Substitutions in a nanobody modelled against peptidase M15

The target was a bacterial peptidase M15, and the binder a nanobody with three recognition loops, CDR1 to CDR3.

Target sequence: MGDLSKDFSRNEFSCKCGCGLDDVNPALITVLQDLRDWFRQPVTINSGCRCYDHNEAVQKKANPNYIANSSKSQHMLCAAADIVVKGISAGEVSRHLDIQYPNQCGIGSYNSFTHIDVRQRKARW

Starting nanobody: QVQLQESGGGLVQAGGSLRLSCAASGNSYVLDDAGWYRQAPGKEREFVAAIFGDGSTDYADSVKGRFTISRDNAKNTVYLQMNSLKPEDTAVYYCASEDGDYWGQGTQVTVSS

In silico complex, binder last:
């Protein structure tokens, strides 16, 4: 039993820098719990909330001229998660999310994980 | 205003190589998290490769070991080095920024047998 839903706890979403940012958007939890119930497999949160300092430090290490753009703020808004569903490919996860939320949410297609965020507009990549 | 522009596509024989480029322009915009996607006629767009701000990468299984994504921060450009090309790699290749807000126009890659 998690403290946010049946299968999800707040600490799974905290910023990896250790600052304590974990103010996760409840709509994201609803999406993830529905996804968990559909696949009936554990969902791992690879990345959730990302504070400004952590995001800035990571990006500027690779590019010292980095300037954050508004598109990356979904993790900084605690409205996004990079997830892995045990035994289910990233492609299957993203396809399922696209079918369930055809006119909203950001869904990013990768091989090692799926990005999902609860923005009110549709974005796919 | 941000623009992504792909280049480097063309016709190549199977077993050959191409390097695609994706250059970002627009004031202070920096192309940090970026990816390559491709779409063959009659098929859905599929993931090819991504590079993230921390320098880590991700690849579709179908291209691992043959394709390499990289970034040149001085040029604000992301590259896709494609080696050992196969006819099944034939597609329009698109560059995209994180969150899917910026896409290039696409560059055609055609691999003949």
């Amino acid at each position: 039993m998690g403290d946010l839903s049946k299968d999800f706890s707040r600490n799974e979403f905290s910023c990896k820098c250790g600052c304590g940012l974990d103010d996760v958007n409840p709509a994201l939890i609803t999406v993830l719990q529905d996804l968990r119930d559909w696949f009936r497999q554990p969902v791992t949160i690879n990345s959730g909330c990302r504070c400004y300092d952590h995001n800035e430090a990571v990006q500027k290490k690779a590019n010292p001229n980095y300037i954050a753009n508004s598109s990356k703020s979904q993790h900084m808004l605690c409205a996004a998660a990079d997830i892995v569903v045990k035994g289910i490919s990233a492609g299957e996860v993203s396809r399922h999310l696209d079918i369930q939320y055809p006119n909203q949410c950001g869904i990013g297609s990768y091989n090692s994980f799926t990005h999902i965020d609860v923005r009110q507009r549709k974005a796919r990549w | 205003q941000v623009q992504l522009q792909e280049s480097g596509g063309g016709l190549v024989q199977a077993g050959g190589s191409l390097r695609l480029s994706c250059a970002a322009s627009g004031n202070s915009y920096v192309l940090d998290d970026a990816g390559w996607y491709r779409q063959a006629p009659g098929k859905e767009r599929e993931f090819v490769a991504a590079i993230f701000g921390d320098g880590s990468t991700d690849y579709a299984d179908s291209v691992k070991g043959r394709f390499t994504i990289s970034r040149d921060n001085a040029k604000n450009t992301v590259y896709l080095q494609m080696n050992s090309l196969k006819p099944e790699d034939t597609a329009v290749y698109y560059c995209a920024s994180e969150d899917g807000d910026y896409w290039g126009q696409g560059t055609q890659v055609t691999v003949s047998s």

The site combined a target loop around Y66 to S73, a stretch from S109 to F113, and a region containing H115, D117, R119, R121 and W125. Numbering runs sequentially along each chain and follows no antibody scheme. All structures and effects on binding were computed predictions, not measurements. Each variant was made from, and compared with, the best design so far, called the incumbent.

1. The first variant was D99Q/G100F/D101W, all in CDR3. D99 had rested on target S71, near the like-charged D117; G100 had grazed target R124 and W125; and D101 had formed salt bridges with target R119 and R121. What followed was a large predicted impairment of binding. No reliable pose emerged. Lost charge pairing and added bulk were both plausible causes.

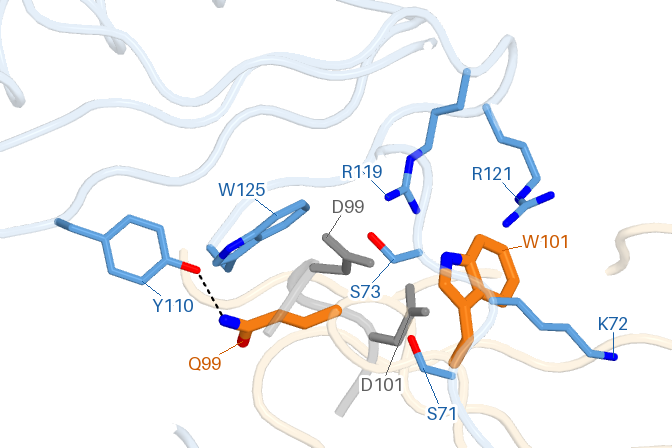
D99Q and D101W near target S71, R119, R121 and W125, with old side chains gray, new ones orange and target residues blue. Here and below, any dashes link polar atoms that lie close in one sampled model; only those that persist from model to model count as bonds in the text.

2. E98Q/D99V/D101Y neutralized the acids of CDR3. E98 had paired with target K72, D99 had touched target S71, and D101 had paired with the target arginines. The predicted effect on binding was strongly negative. The binder's placement became uncertain, perhaps because these basic target residues needed acidic partners.

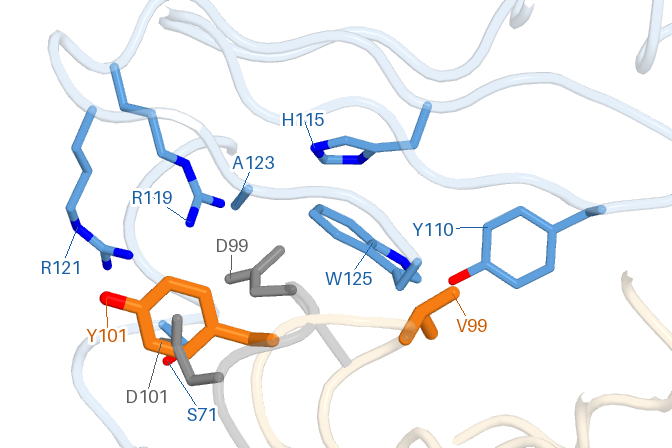
D99V and D101Y, laid onto the earlier pose, near target S71, R119 and R121.

3. D54K/D99I reversed a CDR2 charge that had only brushed target V58 and placed a branched hydrocarbon at position 99, beside target S71. The model expected binding to fall sharply. With no dependable pose, neither substitution could be singled out.

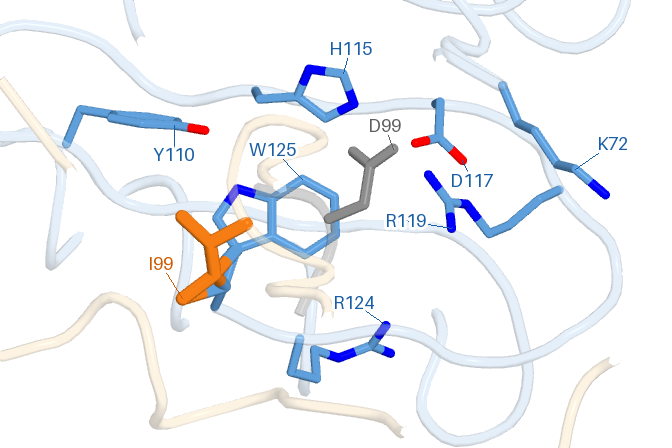
D99I near target H115, D117, R119 and W125.

4. D58N/D99P combined a proline near target S71 with an amide in CDR2, where D58 had hydrogen-bonded to the backbone of target N111 and S112 and to the S112 side chain. The prediction marked it as a much worse binder, without a settled pose. Asparagine keeps aspartate's shape but accepts hydrogen bonds less strongly, while proline constrains a loop; either could have mattered.

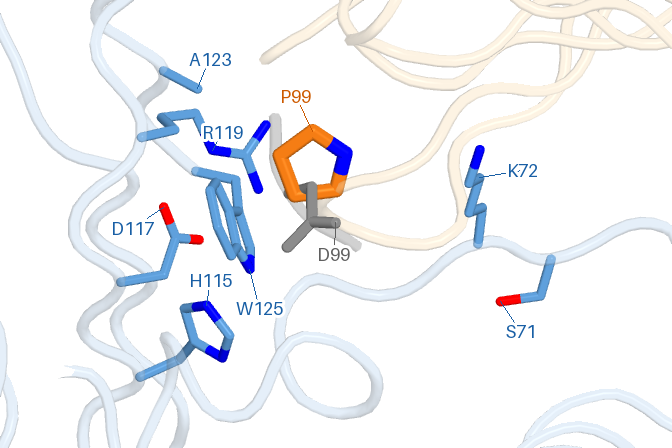
D99P near target S71, H115, D117 and R119.

5. D58V/Y59D/D99N altered D58 at target N111 and S112, Y59 with its backbone hydrogen bond to target N111, and D99 near target D117. The predicted grip was far looser than before, and the docking was unresolved. Any relief of repulsion at position 99 may have been outweighed by valine's inability to replace the hydrogen bonds of D58.

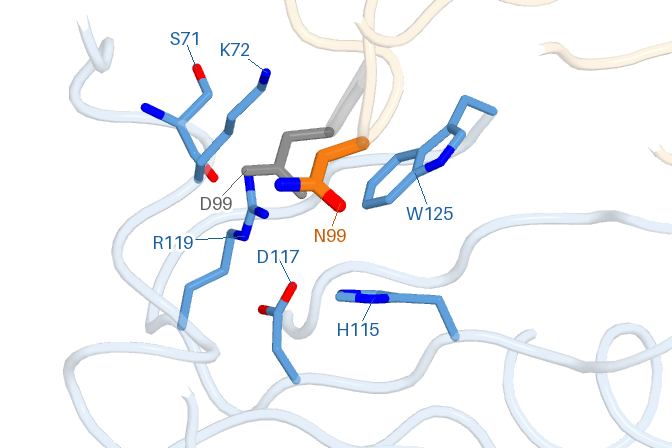
D99N, laid onto the earlier pose, near target S71, D117 and R119.

6. A50V/G100L enlarged A50, which had lain against target Y110 from CDR2, and G100, at the edge of target R124 and W125. A severe impairment of binding was predicted. No trustworthy complex resulted; crowding or the loss of glycine's flexibility might have been responsible.

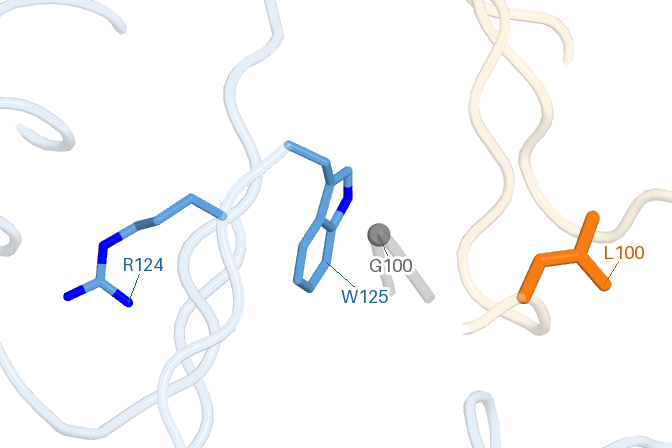
G100L, laid onto the earlier pose, beside target R124 and W125.

7. F52I replaced a CDR2 ring that had packed against target Y110 and F113. The computed effect on binding was about neutral. Isoleucine kept F113 but lost Y110, and binder D32 stopped packing against target Q59. An aromatic ring seemed dispensable here, although the incumbent was retained.

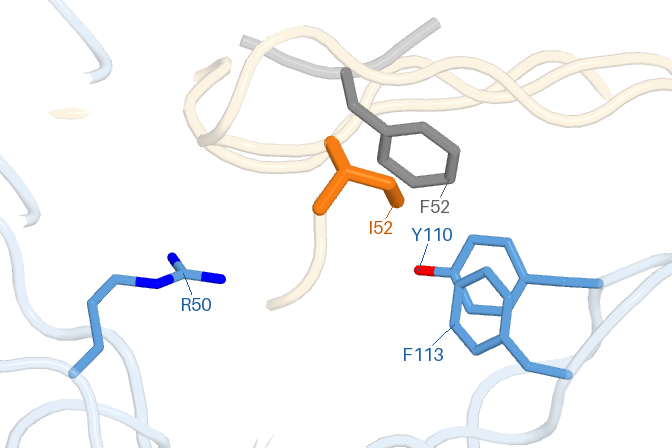
F52I beside target Y110 and F113.

8. S28F/G53N/D99W added bulk to every loop. S28 had contacted target I67, G53 had skimmed target V58 and A62, and D99 had touched target S71. The model expected binding to drop steeply. It offered no credible pose, so the cause remained open.

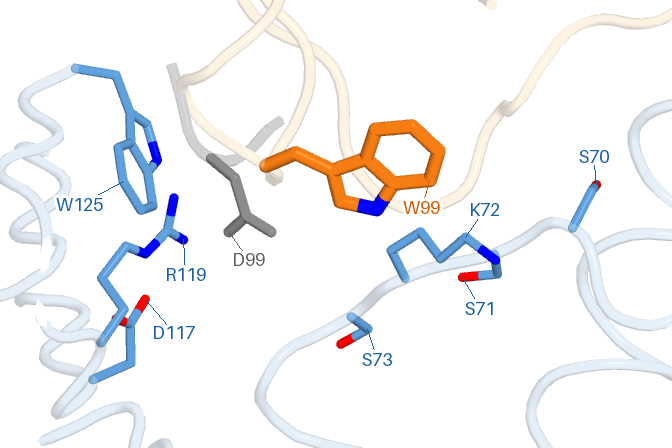
D99W near target S71, S73, D117, R119 and W125.

9. D58E lengthened, by one methylene, the acid bonded to target N111 and S112. The variant was judged likely to bind far worse, and could not be placed with confidence. Because this substitution stood alone and conserved charge, it suggested that the site required aspartate's particular reach.

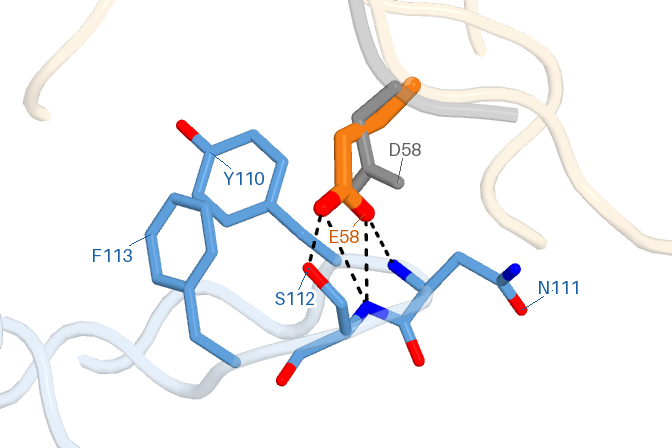
D58E beside target Y110, N111, S112 and F113.

10. D58F/E98Q put a ring in place of the acid at target N111 and S112, and neutralized the partner of target K72. Its modelled grip was much looser than the incumbent's. No clear pose was found, consistent with the sensitivity of position 58, though E98Q could have contributed.

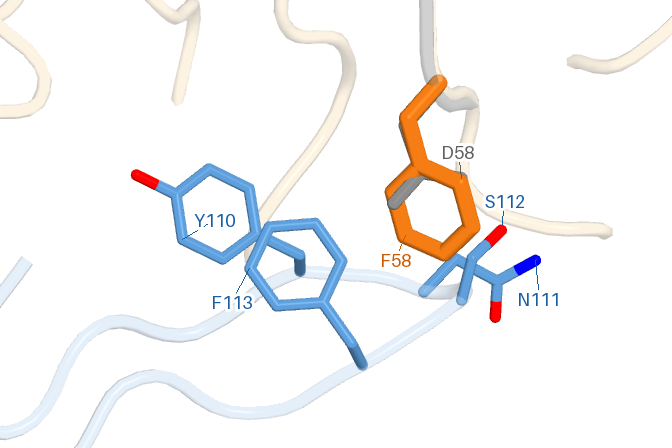
D58F, laid onto the earlier pose, beside target N111 and S112.

11. D99E lengthened the CDR3 acid that had rested on target S71 near D117. What followed was a predicted enhancement of binding, and this variant became the incumbent. E99 formed a salt bridge and a backbone hydrogen bond with target R119, hydrogen-bonded to target S73 and the Q74 backbone, and packed against S73, H115 and W125. Binder E98 gained a hydrogen bond to the target K72 backbone, while binder Y29 left target N69. The extra methylene apparently brought the carboxylate within reach of partners that outweighed its continued proximity to D117.

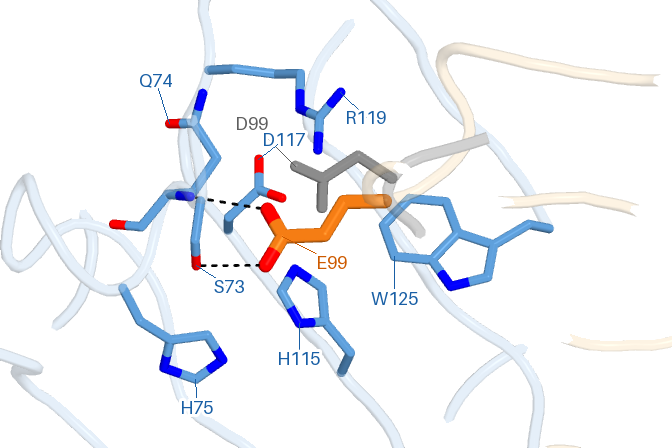
D99E among target S73, Q74, H115, D117, R119 and W125.

12. V30T/Y59F added a hydroxyl in CDR1 and removed one in CDR2. V30 had packed against target N63 and Y66, and Y59 had bonded to target N111 through its backbone. The predicted effect on binding was positive, and both substitutions were carried forward. T30 gave up N63, kept Y66, and hydrogen-bonded to the target I67 backbone and, through its own backbone, to target S70. Since F59 merely preserved the existing bond, threonine was the likelier contributor, though it was not tested alone.

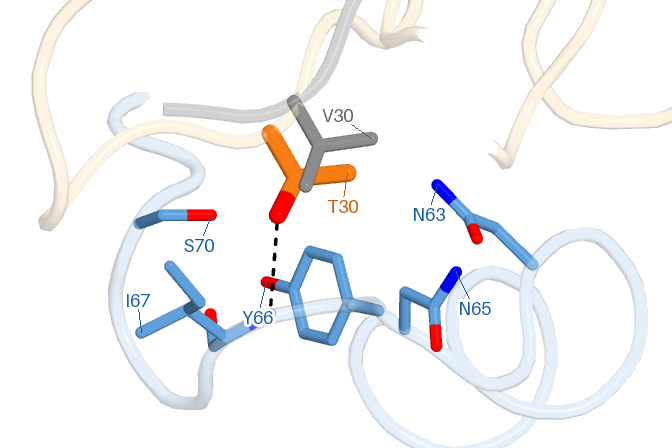
V30T beside target N63, Y66, I67 and S70.

13. Y29F/G100A modified two peripheral residues: Y29 in CDR1, now only skirting target I67 and S70, and G100, grazing target W125. The model expected binding to fall. F29 packed against target N69 and A100 against W125, while binder E98 paired with target R50 and binder E99 touched target Q74. However, binder D101 lost its salt bridges to target R119 and R121, and E99 its backbone bond to R119. The new contacts probably did not repay this disturbance of CDR3.

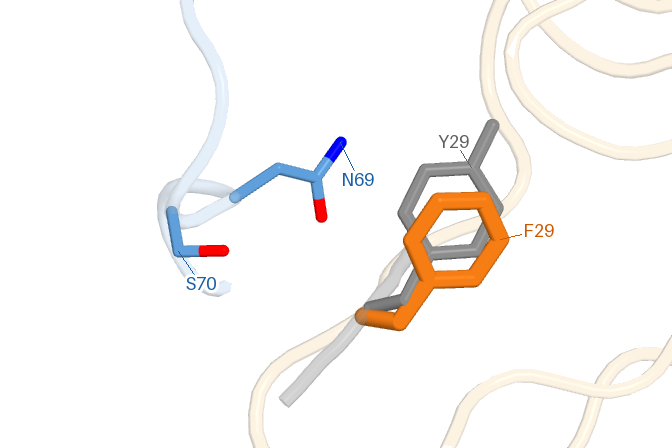
Y29F beside target N69 and S70.

14. T30S/E99F trimmed the threonine at target Y66, I67 and S70, and replaced the glutamate bonded to target S73, Q74 and R119. The prediction classed it as a much poorer binder. S30 retained only Y66, and F99 packed against target S73, H115 and W125 without the polar bonds. Occupying these positions without hydrogen bonding appeared insufficient.

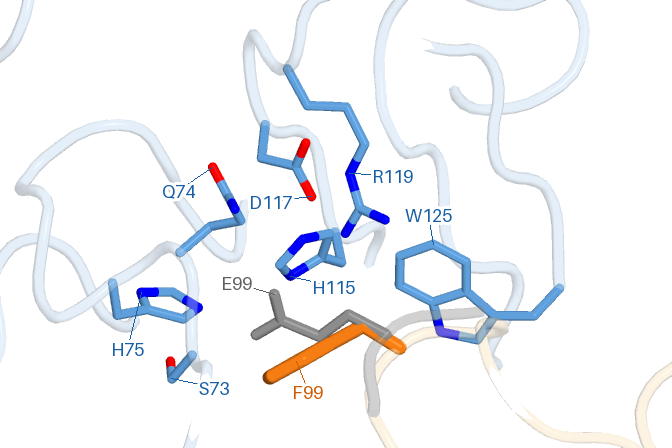
E99F among target S73, Q74, H115, R119 and W125.

15. A50P/F52K/F59I changed the CDR2 residues that had contacted target Y110, Y110 and F113, and N111, respectively. The predicted grip was far looser than before, with no convincing pose. Proline may have distorted the backbone, or lysine may have suited the aromatic patch poorly.

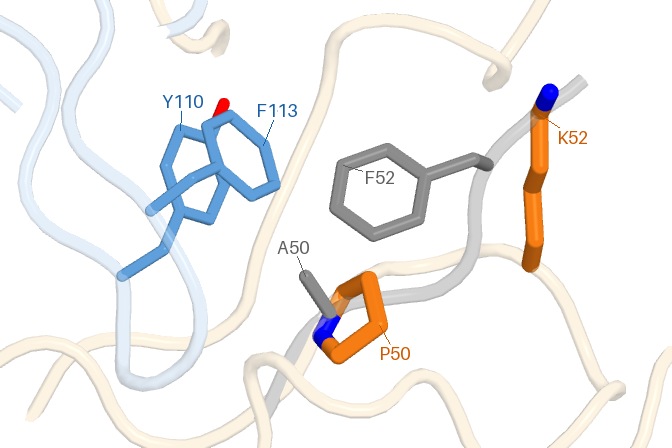
F52K and A50P, laid onto the earlier pose, beside target Y110 and F113.

16. F52M exchanged the ring against target Y110 and F113 for a flexible, sulfur-containing chain. Essentially no net change in binding was predicted, and the incumbent stayed. Methionine kept both contacts, supporting the inference from F52I that several hydrophobic shapes could serve here.

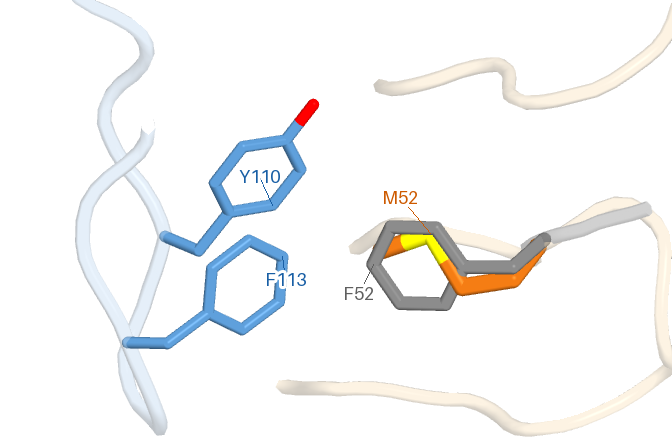
F52M beside target Y110 and F113.

17. D58Y/F59L/G100W replaced D58 at target N111 and S112, F59 at N111, and G100 near target W125. The modelled effect on binding was heavily negative. The pose was indeterminate, as with every earlier replacement of D58, though the bulky tryptophan offered another explanation.

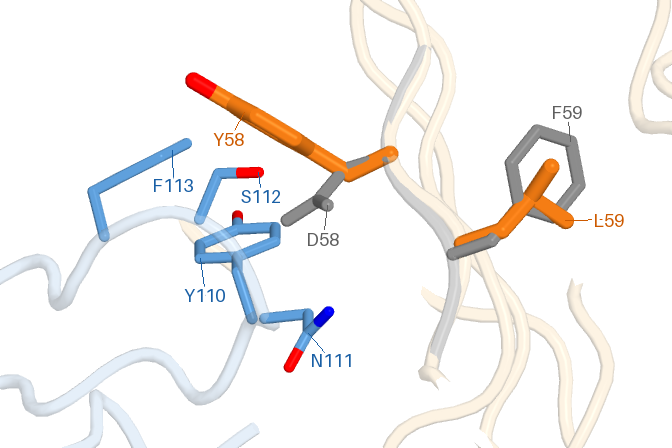
D58Y and F59L, laid onto the earlier pose, beside target N111 and S112.

18. F59Y/E98D/E99F restored the tyrosine at target N111, shortened the acid bonded to the target K72 backbone, and removed the carboxylate engaging target S73, Q74 and R119. The model expected binding to decline. Y59 kept its backbone bond, but D98 found no stable partner. F99 packed against target S73, H115 and W125 and kept the backbone bond to R119, yet lacked glutamate's salt bridge and side-chain hydrogen bonds, a likely source of the decline.

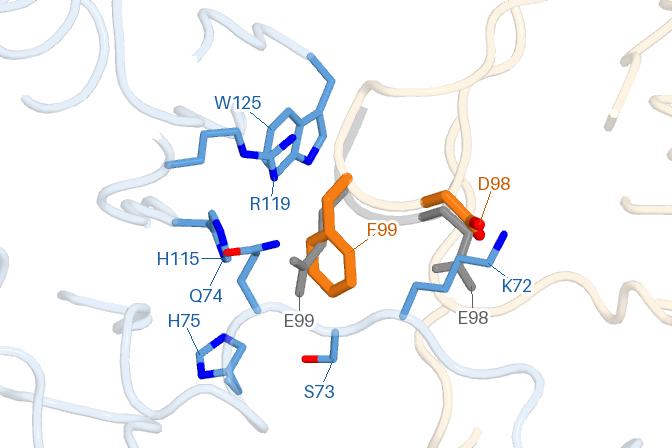
E99F and E98D near target K72, S73, H115, R119 and W125.

19. S28T/F59Y/E98F altered S28, by now only brushing target I67 and S70; F59, backbone-bonded to target N111; and E98, bonded to the target K72 backbone. The variant was predicted to be a better binder and became the incumbent. T28 and Y59 kept their predecessors' contacts, while F98 lost the K72 bond and only grazed target S70. Binder Y29 gained packing against S70, and binder D32 lost packing against target Q59. These contacts did not readily explain the gain, and no single substitution could be credited.

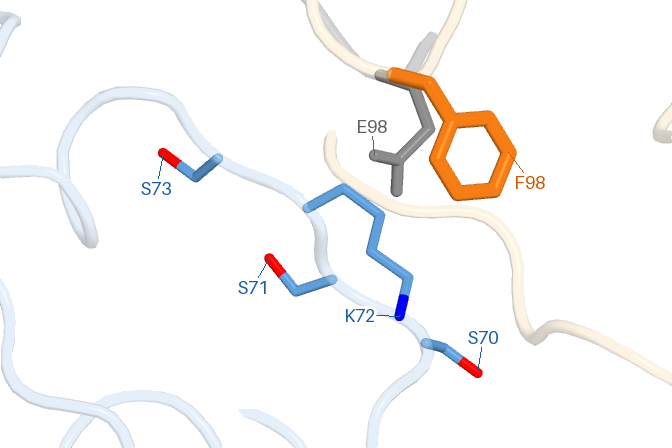
E98F near target S70, S71, K72 and S73.

This last variant was the best overall, with a confidently modelled interface and predicted binding far better than at the start. It carried S28T/V30T/E98F/D99E, position 59 having returned to tyrosine.

Final nanobody: QVQLQESGGGLVQAGGSLRLSCAASGNTYTLDDAGWYRQAPGKEREFVAAIFGDGSTDYADSVKGRFTISRDNAKNTVYLQMNSLKPEDTAVYYCASFEGDYWGQGTQVTVSS

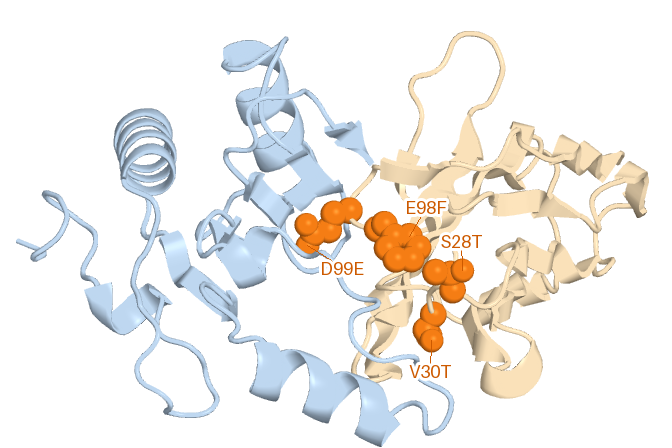
The final complex, with the target pale blue, the binder pale orange and side chains differing from the start as orange spheres.

The predictions favored acids of the right length: aspartate at binder position 58 for target N111 and S112, and glutamate at 99 for target S73, Q74 and R119. They also favored keeping binder D101 paired with target R119 and R121 and, less certainly, threonine at 30 against the target's Y66 to S70 loop. Hydrophobic residues suited position 52 beside target Y110 and F113, tyrosine or phenylalanine served at 59, and position 98 did not need an acid. The binder's framework, never varied, supplied further contacts, including Y37 and W103 against target W125 and F47 along target S109 to N111.

The changes to avoid were replacing binder D58, even with glutamate, and removing the acid at 99. Variants that replaced binder A50 or G100 were also always disfavored, though each contained other substitutions. Overall, the predictions favored well-placed polar groups over added bulk.